# Reviewing a minibinder against a hemerythrin-like domain

A histidine, able both to pack against side chains and to hydrogen-bond with them, sat amid the leucines and basic residues of this site. The target was a hemerythrin-like domain-containing protein from a Chitinophagaceae bacterium, and the binder was a 68-residue helical miniprotein. Every structure and every effect on binding described here came from computation, with no experimental measurement.

Target sequence: MPIQRSTALQPLSRQHHGGLLFCLLLKKGVRKNAPVGVMRDFVLDFWQKELQQHFHLEEAILEPFVTDMELKAPMQRMLRDHAQIREAIHLVDLQPSLLRIQQVQELVEEHIRFEERHLFQIMETSLSADAMQAIGVQLAKAGEYNCNLYPVRFWE

Starting binder: SFDEWFDRNPLIQENLSDEDNDEMLEFTYETGMIDDLLAYYARRRGRGSREYRRLERIRRREERRLRR

Co-folded model of the target and the binder:
């Protein structure tokens, strides 16, 4: 019996589908030794068009509602993961390599699964209905980006 | 709506392998979208369609993996 994602958090989960696709395309590129500079440009494009705003929404909208002890450690991990991913993407920009591209893919994928499997589930059980509704109003503005439309299709 | 979102963001992509597309479909179980996607395929393609049956097999596999 699958757990239904709260309507309030569904916009973030939809962005997570885009993030998992981003990770899949990078995995394919790394496996076939696609040109590193092309993959760097793809990473930076996804960061600029989707992931940076996704992290800002989570930091601005979710963190202020962390009042319970049950949410403290998971929220600290979210912030740590965001910082690690920002640094990994910065390194790809400065000195791209297959290893650094792969590190971005691994960090982003593990972070998304942590949020879906742990953070969001704890939020859904710990926060009041009023708090979840307030979160939902703010997240309803979340955008969408389909990285499979990126024109330089290195993963093929 | 879910249908509008999915029409813009299809989880099955012709340029990806069946294994890659299965990976994307497995995520719908974790995010709680799998029932909405099953209903979408039932309406658009029928319950006997390849897409519906594929997703239902993934649902059963994930249920066994997460066994209560």
């Amino acid at each position: 019996m699958p757990i239904q994602r709260s309507t309030a958090l569904q916009p973030l989960s939809r962005q997570h589908h885009g993030g998992l696709l981003f990770c899949l395309l990078l995995k394919k590129g790394v496996r076939k030794n696609a040109p590193v500079g092309v993959m760097r440009d793809f990473v930076l494009d996804f960061w600029q068009k989707e992931l940076q705003q996704h992290f800002h929404l989570e930091e601005a909208i979710l963190e202020p509602f962390v009042t319970d002890m049950e949410l403290k450690a998971p929220m600290q991990r979210m912030l740590r993961d965001h910082a690690q991913i920002r640094e990994a993407i910065h390194l790809v920009d400065l000195q791209p390599s297959l290893l650094r591209i792969q590190q971005v893919q691994e960090l982003v994928e593990e972070h998304i699964r942590f949020e879906e499997r742990h953070l969001f589930q704890i939020m859904e059980t710990s926060l009041s209905a009023d708090a979840m509704q307030a979160i939902g109003v703010q997240l309803a503005k979340a955008g969408e980006y389909n990285c499979n439309l990126y024109p330089v299709r290195f993963w093929e | 709506s879910f249908d509008e979102w999915f029409d813009r963001n299809p989880l099955i992509q012709e340029n990806l392998s069946d294994e890659d597309n299965d990976e994307m479909l497995e995520f719908t179980y974790e995010t709680g979208m799998i029932d909405d996607l099953l209903a979408y395929y039932a309406r658009r393609r029928g319950r006997g369609s390849r897409e519906y049956r594929r997703l239902e097999r993934i649902r059963r596999r994930e249920e066994r993996r997460l066994r209560r």

Binder helix 2 initially laid M24 and F27 against the patch around target L20, while W5 and M33 touched that histidine, target H17. Each step altered the best design so far, called the template. Changes came in groups, so no outcome can be assigned to one alone. Residues belong to the binder unless marked as the target's.

## Step 1

N9->E + N15->Q + D36->N had a positive predicted effect and became the template. Position 15, in helix 1, exchanged a hydrogen bond to target N148 for packing on target L21 and a hydrogen bond to target K28, plausibly through glutamine's longer reach. E9 lost the asparagine's bond to target E144, and position 36 had no stable contact either way. The binder also shifted, bringing P10 onto target L149, I12 onto target H17 and E14 into a salt bridge with target R153.

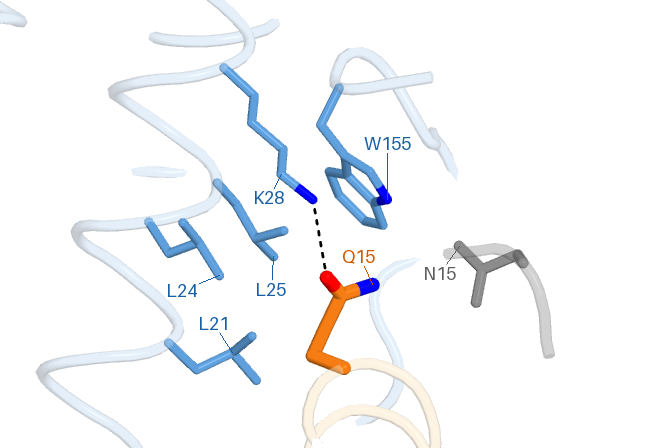
N15->Q near target L21, L24 and K28, with the old binder overlaid on the new pose; the old side chain is gray, the new one orange and target residues blue. Throughout, dashed lines are the polar contacts of just the one model drawn; the text goes by what most predictions agree on, which may be fewer bonds.

## Step 2

For P10->L + L11->A + E30->D, the predicted effect was negative. The two helix 1 positions lost their packing on target L149 and W155, respectively. In helix 2, D30 formed salt bridges with target R113 and R117 but lacked the glutamate's packing and its backbone hydrogen bond to target I3. Keeping the charge may not have compensated for shortening the side chain.

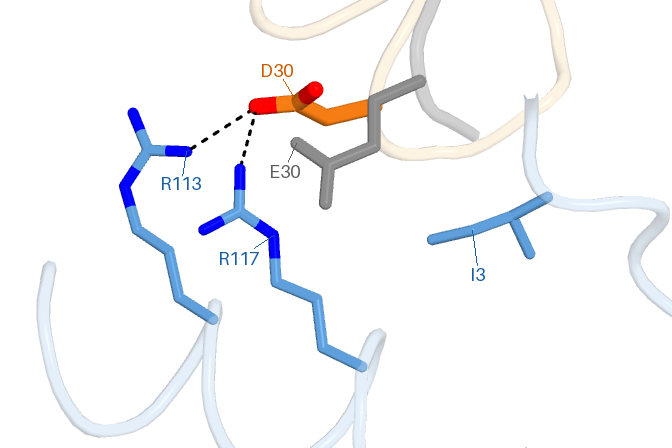
E30->D beside target I3, R113 and R117.

## Step 3

S1->F + E23->R + E30->A produced a strongly negative predicted effect, and the binder could not be placed reliably. In the template, S1 had only grazed the target, whereas E23 and E30 had paired with target K27 and R117. Reversing one charge and deleting the other probably made helix 2 a poorer match for those basic residues.

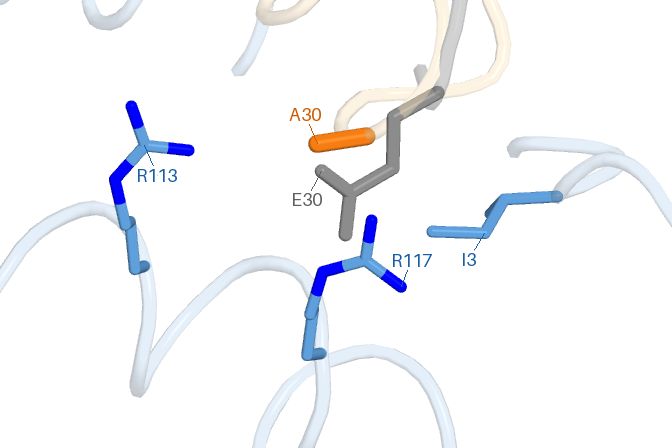
E30->A with target I3, R113 and R117.

## Step 4

The predicted effect of E9->N + Q15->G + Y29->F was negative. Glycine removed the side chain that had reached target L21 and K28, and its flexibility may also have weakened helix 1. Position 9 remained marginal to the interface, and F29 rested on target P2 as the tyrosine had.

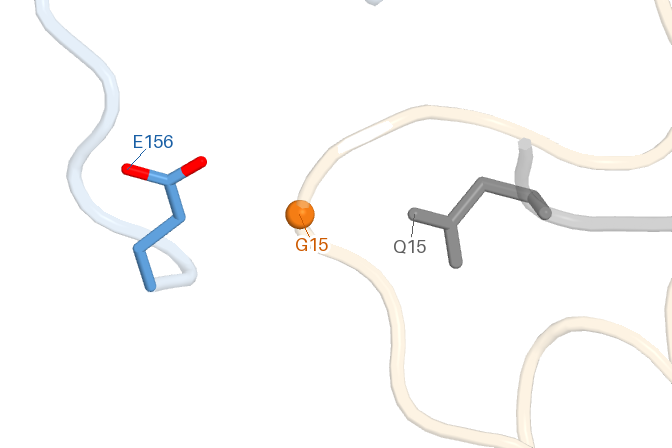
Q15->G near target E156, with the old binder overlaid on the new pose.

## Step 5

With F2->L + I12->V + F27->H came a negative predicted effect. F27 had lain against target H16, H17, L20, I112 and E116; histidine lost target H16 and I112 from that set. A smaller, more polar ring presumably suited this partly hydrophobic surface less well. The loss came despite new packing in helix 1, where L2 met target R14 and V12 moved from target H17 to L21 and L149.

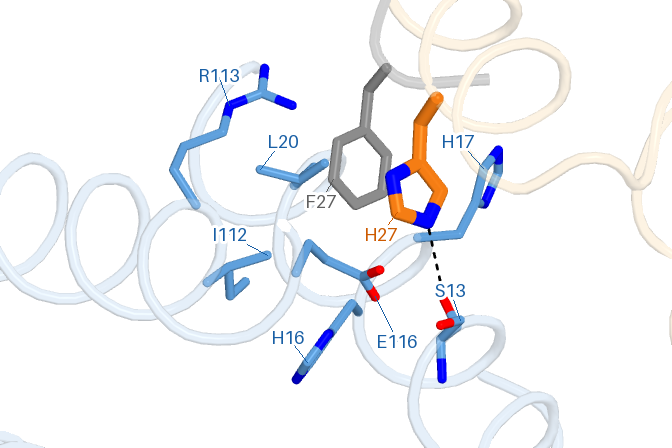
H17, L20 and I112 of the target around the binder change F27->H.

## Step 6

R8->H + E9->R + E30->D was strongly negative in its predicted effect. H8 gained packing on target N146, but R9 found no lasting partner. Aspartate at position 30 again paired with target R113 and R117 while giving up the contacts with target I3. These contacts did not explain why the setback exceeded that of step 2.

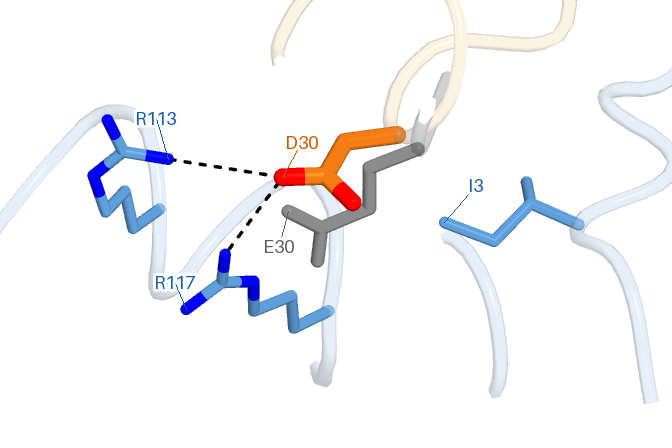
Target I3, R113 and R117 around E30->D.

## Step 7

E23->K + Y29->W + E30->N gave a strongly negative predicted effect, with no trustworthy model of the complex. As in step 3, the acids facing target K27 and R117 were both gone, suggesting a similar electrostatic cost. Whether tryptophan could replace tyrosine on target P2 remained unclear.

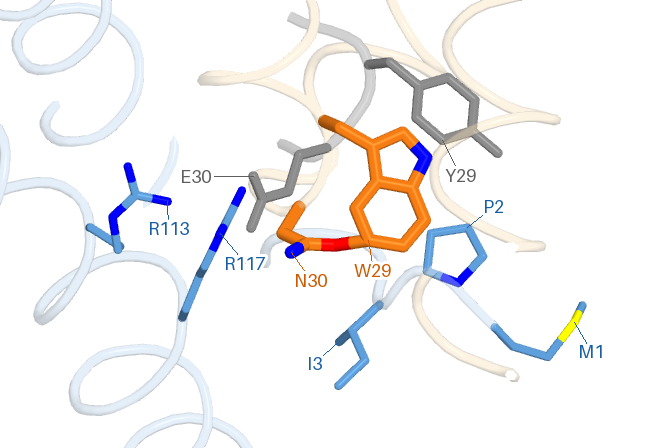
E30->N + Y29->W near target P2, I3, R113 and R117.

## Step 8

A strongly negative predicted effect followed P10->A + N21->T + F27->V. Valine retained only target L20 from the phenylalanine's broad footprint, while A10 and T21 lost touch with target L149 and L24, respectively. Taken with step 5, this suggested that position 27 needed size as well as hydrophobicity.

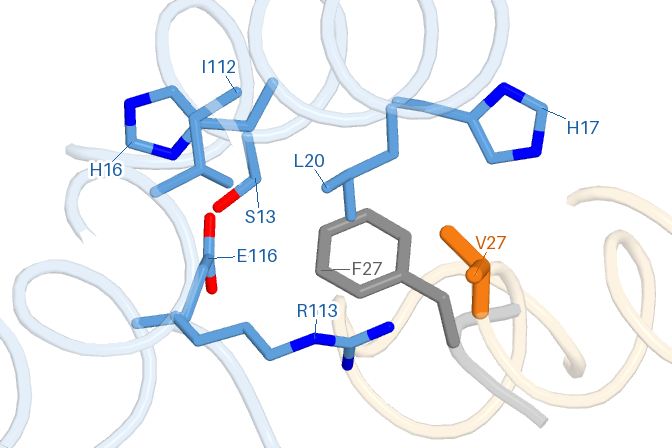
F27->V facing target H16, H17, L20, I112 and E116.

## Step 9

For L11->I + T28->S + Y29->W, the predicted effect was strongly negative. Serine kept a hydroxyl but lost the hydrogen bond from helix 2 to target H17, perhaps because threonine's methyl had helped orient that group. Position 11 moved from target W155 to H17 as the binder shifted, and W29 still packed on target P2.

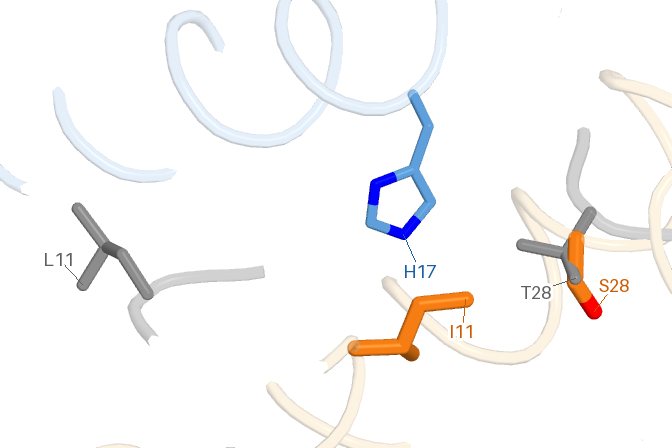
L11->I + T28->S near target H17, with the old binder overlaid on the new pose.

## Step 10

E23->A + G32->A + M33->R had a strongly negative predicted effect and left the binding position uncertain. M33, in helix 3, had packed on target R14 and H17, so arginine there risked charge repulsion. A23 could not pair with target K27, and A32 may have constrained the loop that skimmed target P2 and I3.

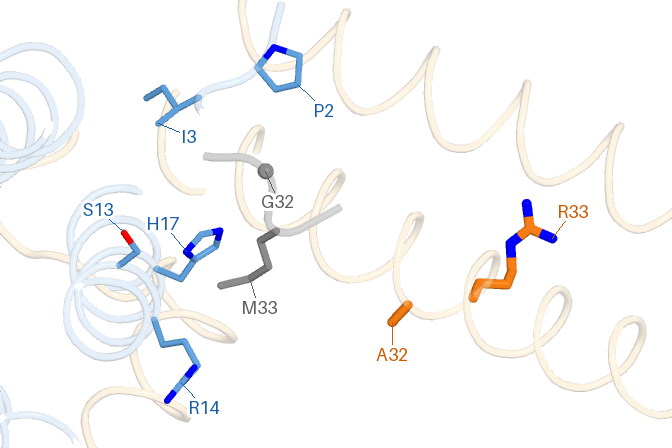
M33->R + G32->A overlaid on the template's pose, near target P2, I3, R14 and H17.

## Step 11

The predicted effect of N21->L + E30->V + M33->S was strongly negative, with no dependable placement. Valine could not maintain the salt bridge to target R117, and serine was probably too short to cover target R14 and H17. Any benefit from leucine where N21 had touched target L24 could not be assessed.

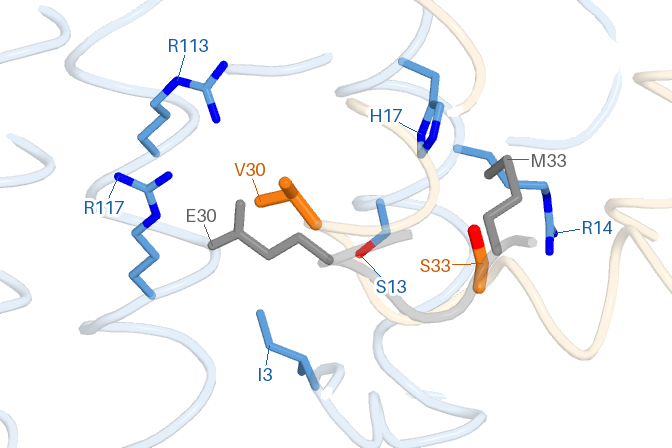
E30->V + M33->S overlaid on the template's pose, near target R14, H17, R113 and R117.

## Step 12

L11->M + I12->L + Y29->K yielded a negative predicted effect. These positions had packed on target W155, H17 and P2, respectively, and no replacement held a stable contact. The helix 1 changes preserved hydrophobicity, so shape may have mattered there. A new salt bridge between D20 and target K28 did not rescue the design.

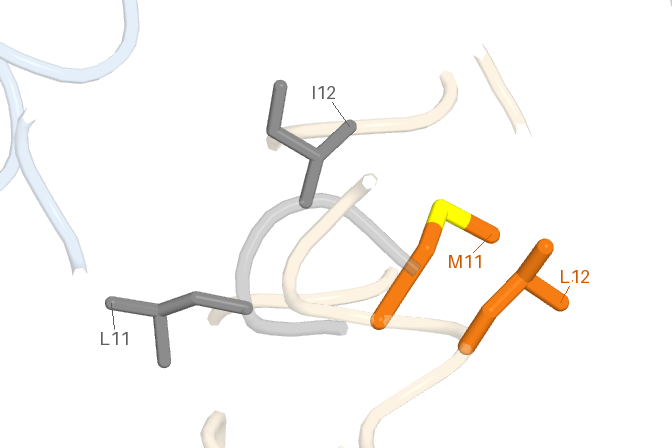
L11->M + I12->L, with the old binder overlaid on the new pose and no target residue near enough to show.

## Step 13

S1->R + E14->D + M24->K proved strongly negative in predicted effect, and no convincing complex emerged. M24 had packed on target L20 and L21, where burying a lysine's charge would likely be costly. Shortening E14 might also have disturbed its salt bridge with target R153.

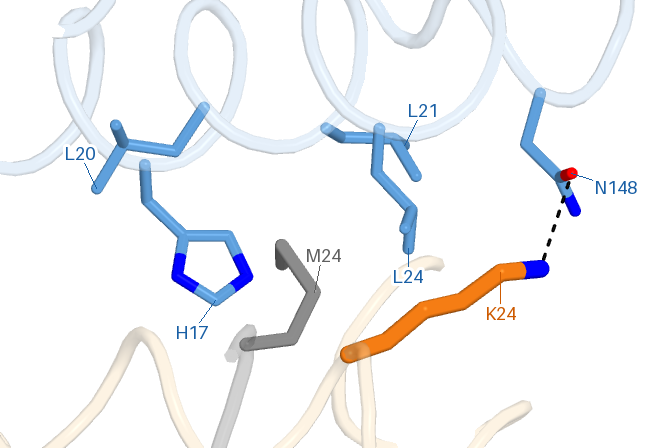
M24->K among target H17, L20, L21 and L24.

## Step 14

P10->S + Y29->F + L66->A had a strongly positive predicted effect and supplied the next template. S10 and F29 lost their packing on target L149 and P2, respectively, while A66, in helix 4, gained contact with target M1. The binder resettled, with E9 packing on and hydrogen-bonding to target H17, and I12 taking over target L149.

Removing proline may have freed helix 1, but leucine and alanine there had appeared in losing designs, as had F29, so the cause remained unresolved. The contacts of I12 with target H17 and E14 with target R153 disappeared here too, making their loss a weak explanation for earlier setbacks.

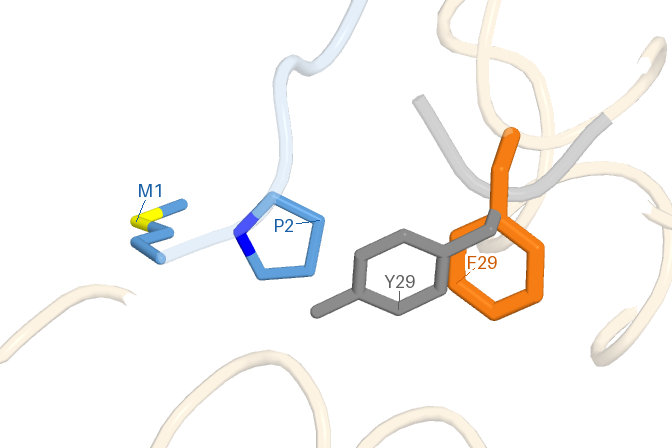
Y29->F near target M1 and P2.

## Step 15

Against this template, E9->Y + T28->S + M33->E had a strongly negative predicted effect. Y9 preserved packing and hydrogen bonding with target H17 but lost a bond to target N146. S28 again failed to hydrogen-bond to target H17. E33 gave up methionine's packing on target S13, R14 and H17 and formed no salt bridge in return, suggesting that this spot favored a nonpolar chain despite the nearby arginine.

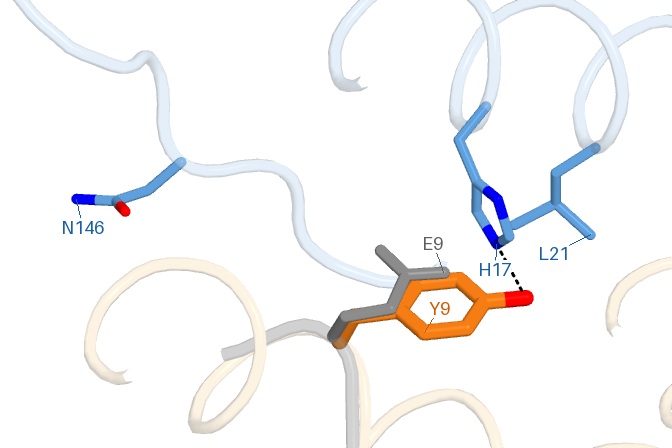
E9->Y beside target H17, L21 and N146.

## Step 16

The predicted effect of N21->Q + R45->Y + L55->A was positive, and all three were carried forward. None of these positions, in helices 2, 3 and 4, held a stable target contact before or after, so any benefit was presumably indirect. Elsewhere, E26 gained a salt bridge with target R113, E30 packed on target L20 and Q15 on target R153, while E9 lost its hydrogen bond to target H17.

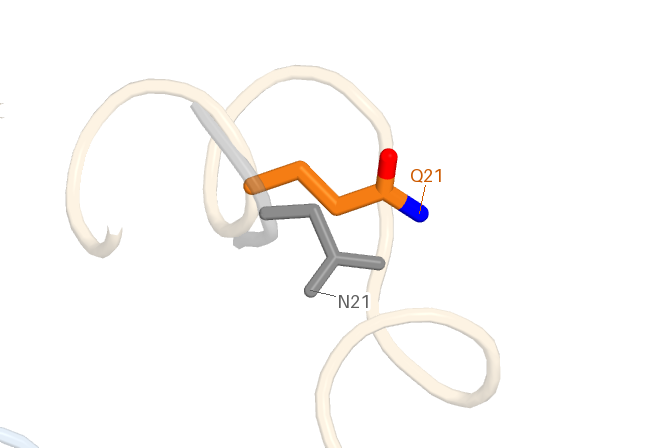
N21->Q, with no target residue close enough to appear.

## Step 17

R8->W + M24->T + E30->N brought a strongly negative predicted effect and no reliable placement. R8 had merely brushed target Y145, but M24 had packed on target L21, and E30 had formed salt bridges with target R113 and R117. Short, branched threonine and neutral asparagine were unlikely to reproduce those interactions.

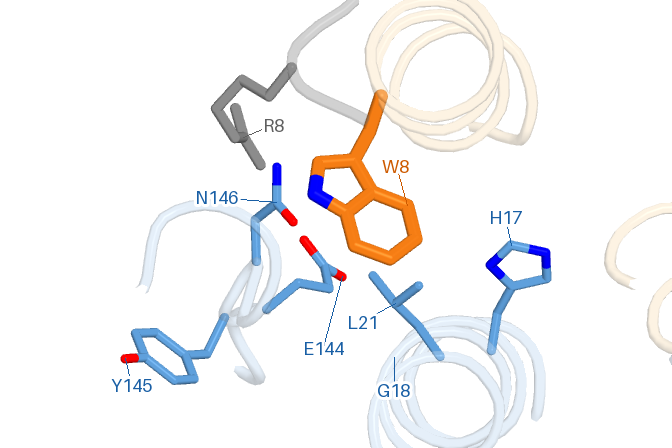
R8->W near target H17, E144, Y145 and N146.

## The resulting design

The step 16 design was the best overall, combining the changes from steps 1, 14 and 16. Its interface was confidently modelled, and its predicted binding was much better than the starting binder's.

Final binder: SFDEWFDRESLIQEQLSDEDQDEMLEFTFETGMIDNLLAYYARRYGRGSREYRRAERIRRREERRARR

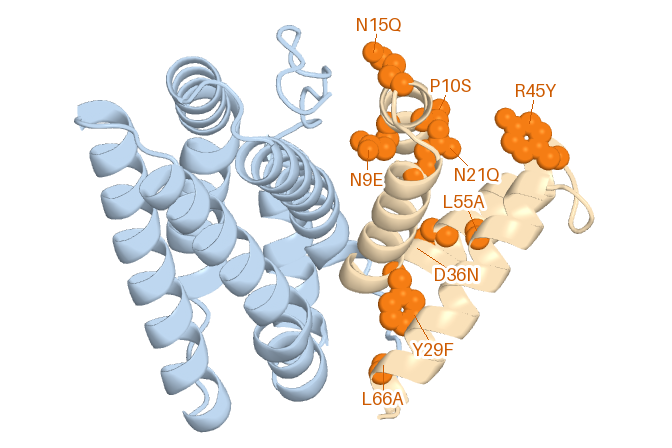
The final complex, with the target pale blue, the binder pale orange and side chains differing from the start as orange spheres.

## What the predictions favored

The predictions favored surrounding target H17 with packing from W5, E9, F27, T31 and M33, plus a hydrogen bond from threonine at position 28. The target's L20, L21 and L24 patch suited a large hydrophobic ring at position 27 and methionine at 24. Helix 1 met the loop around target L149 with hydrophobic I12 and long, polar Q15.

Acids suited the basic rim: D20 for target K28, E26 for target R113, and E30 for target R113 and R117. Every design that replaced E30 fared worse, even with aspartate, as did every design that replaced E23.

Although no change was tested alone, the predictions argued against removing those acids, shrinking F27, trimming T28 to serine, or putting charged or short polar side chains at positions 24 and 33.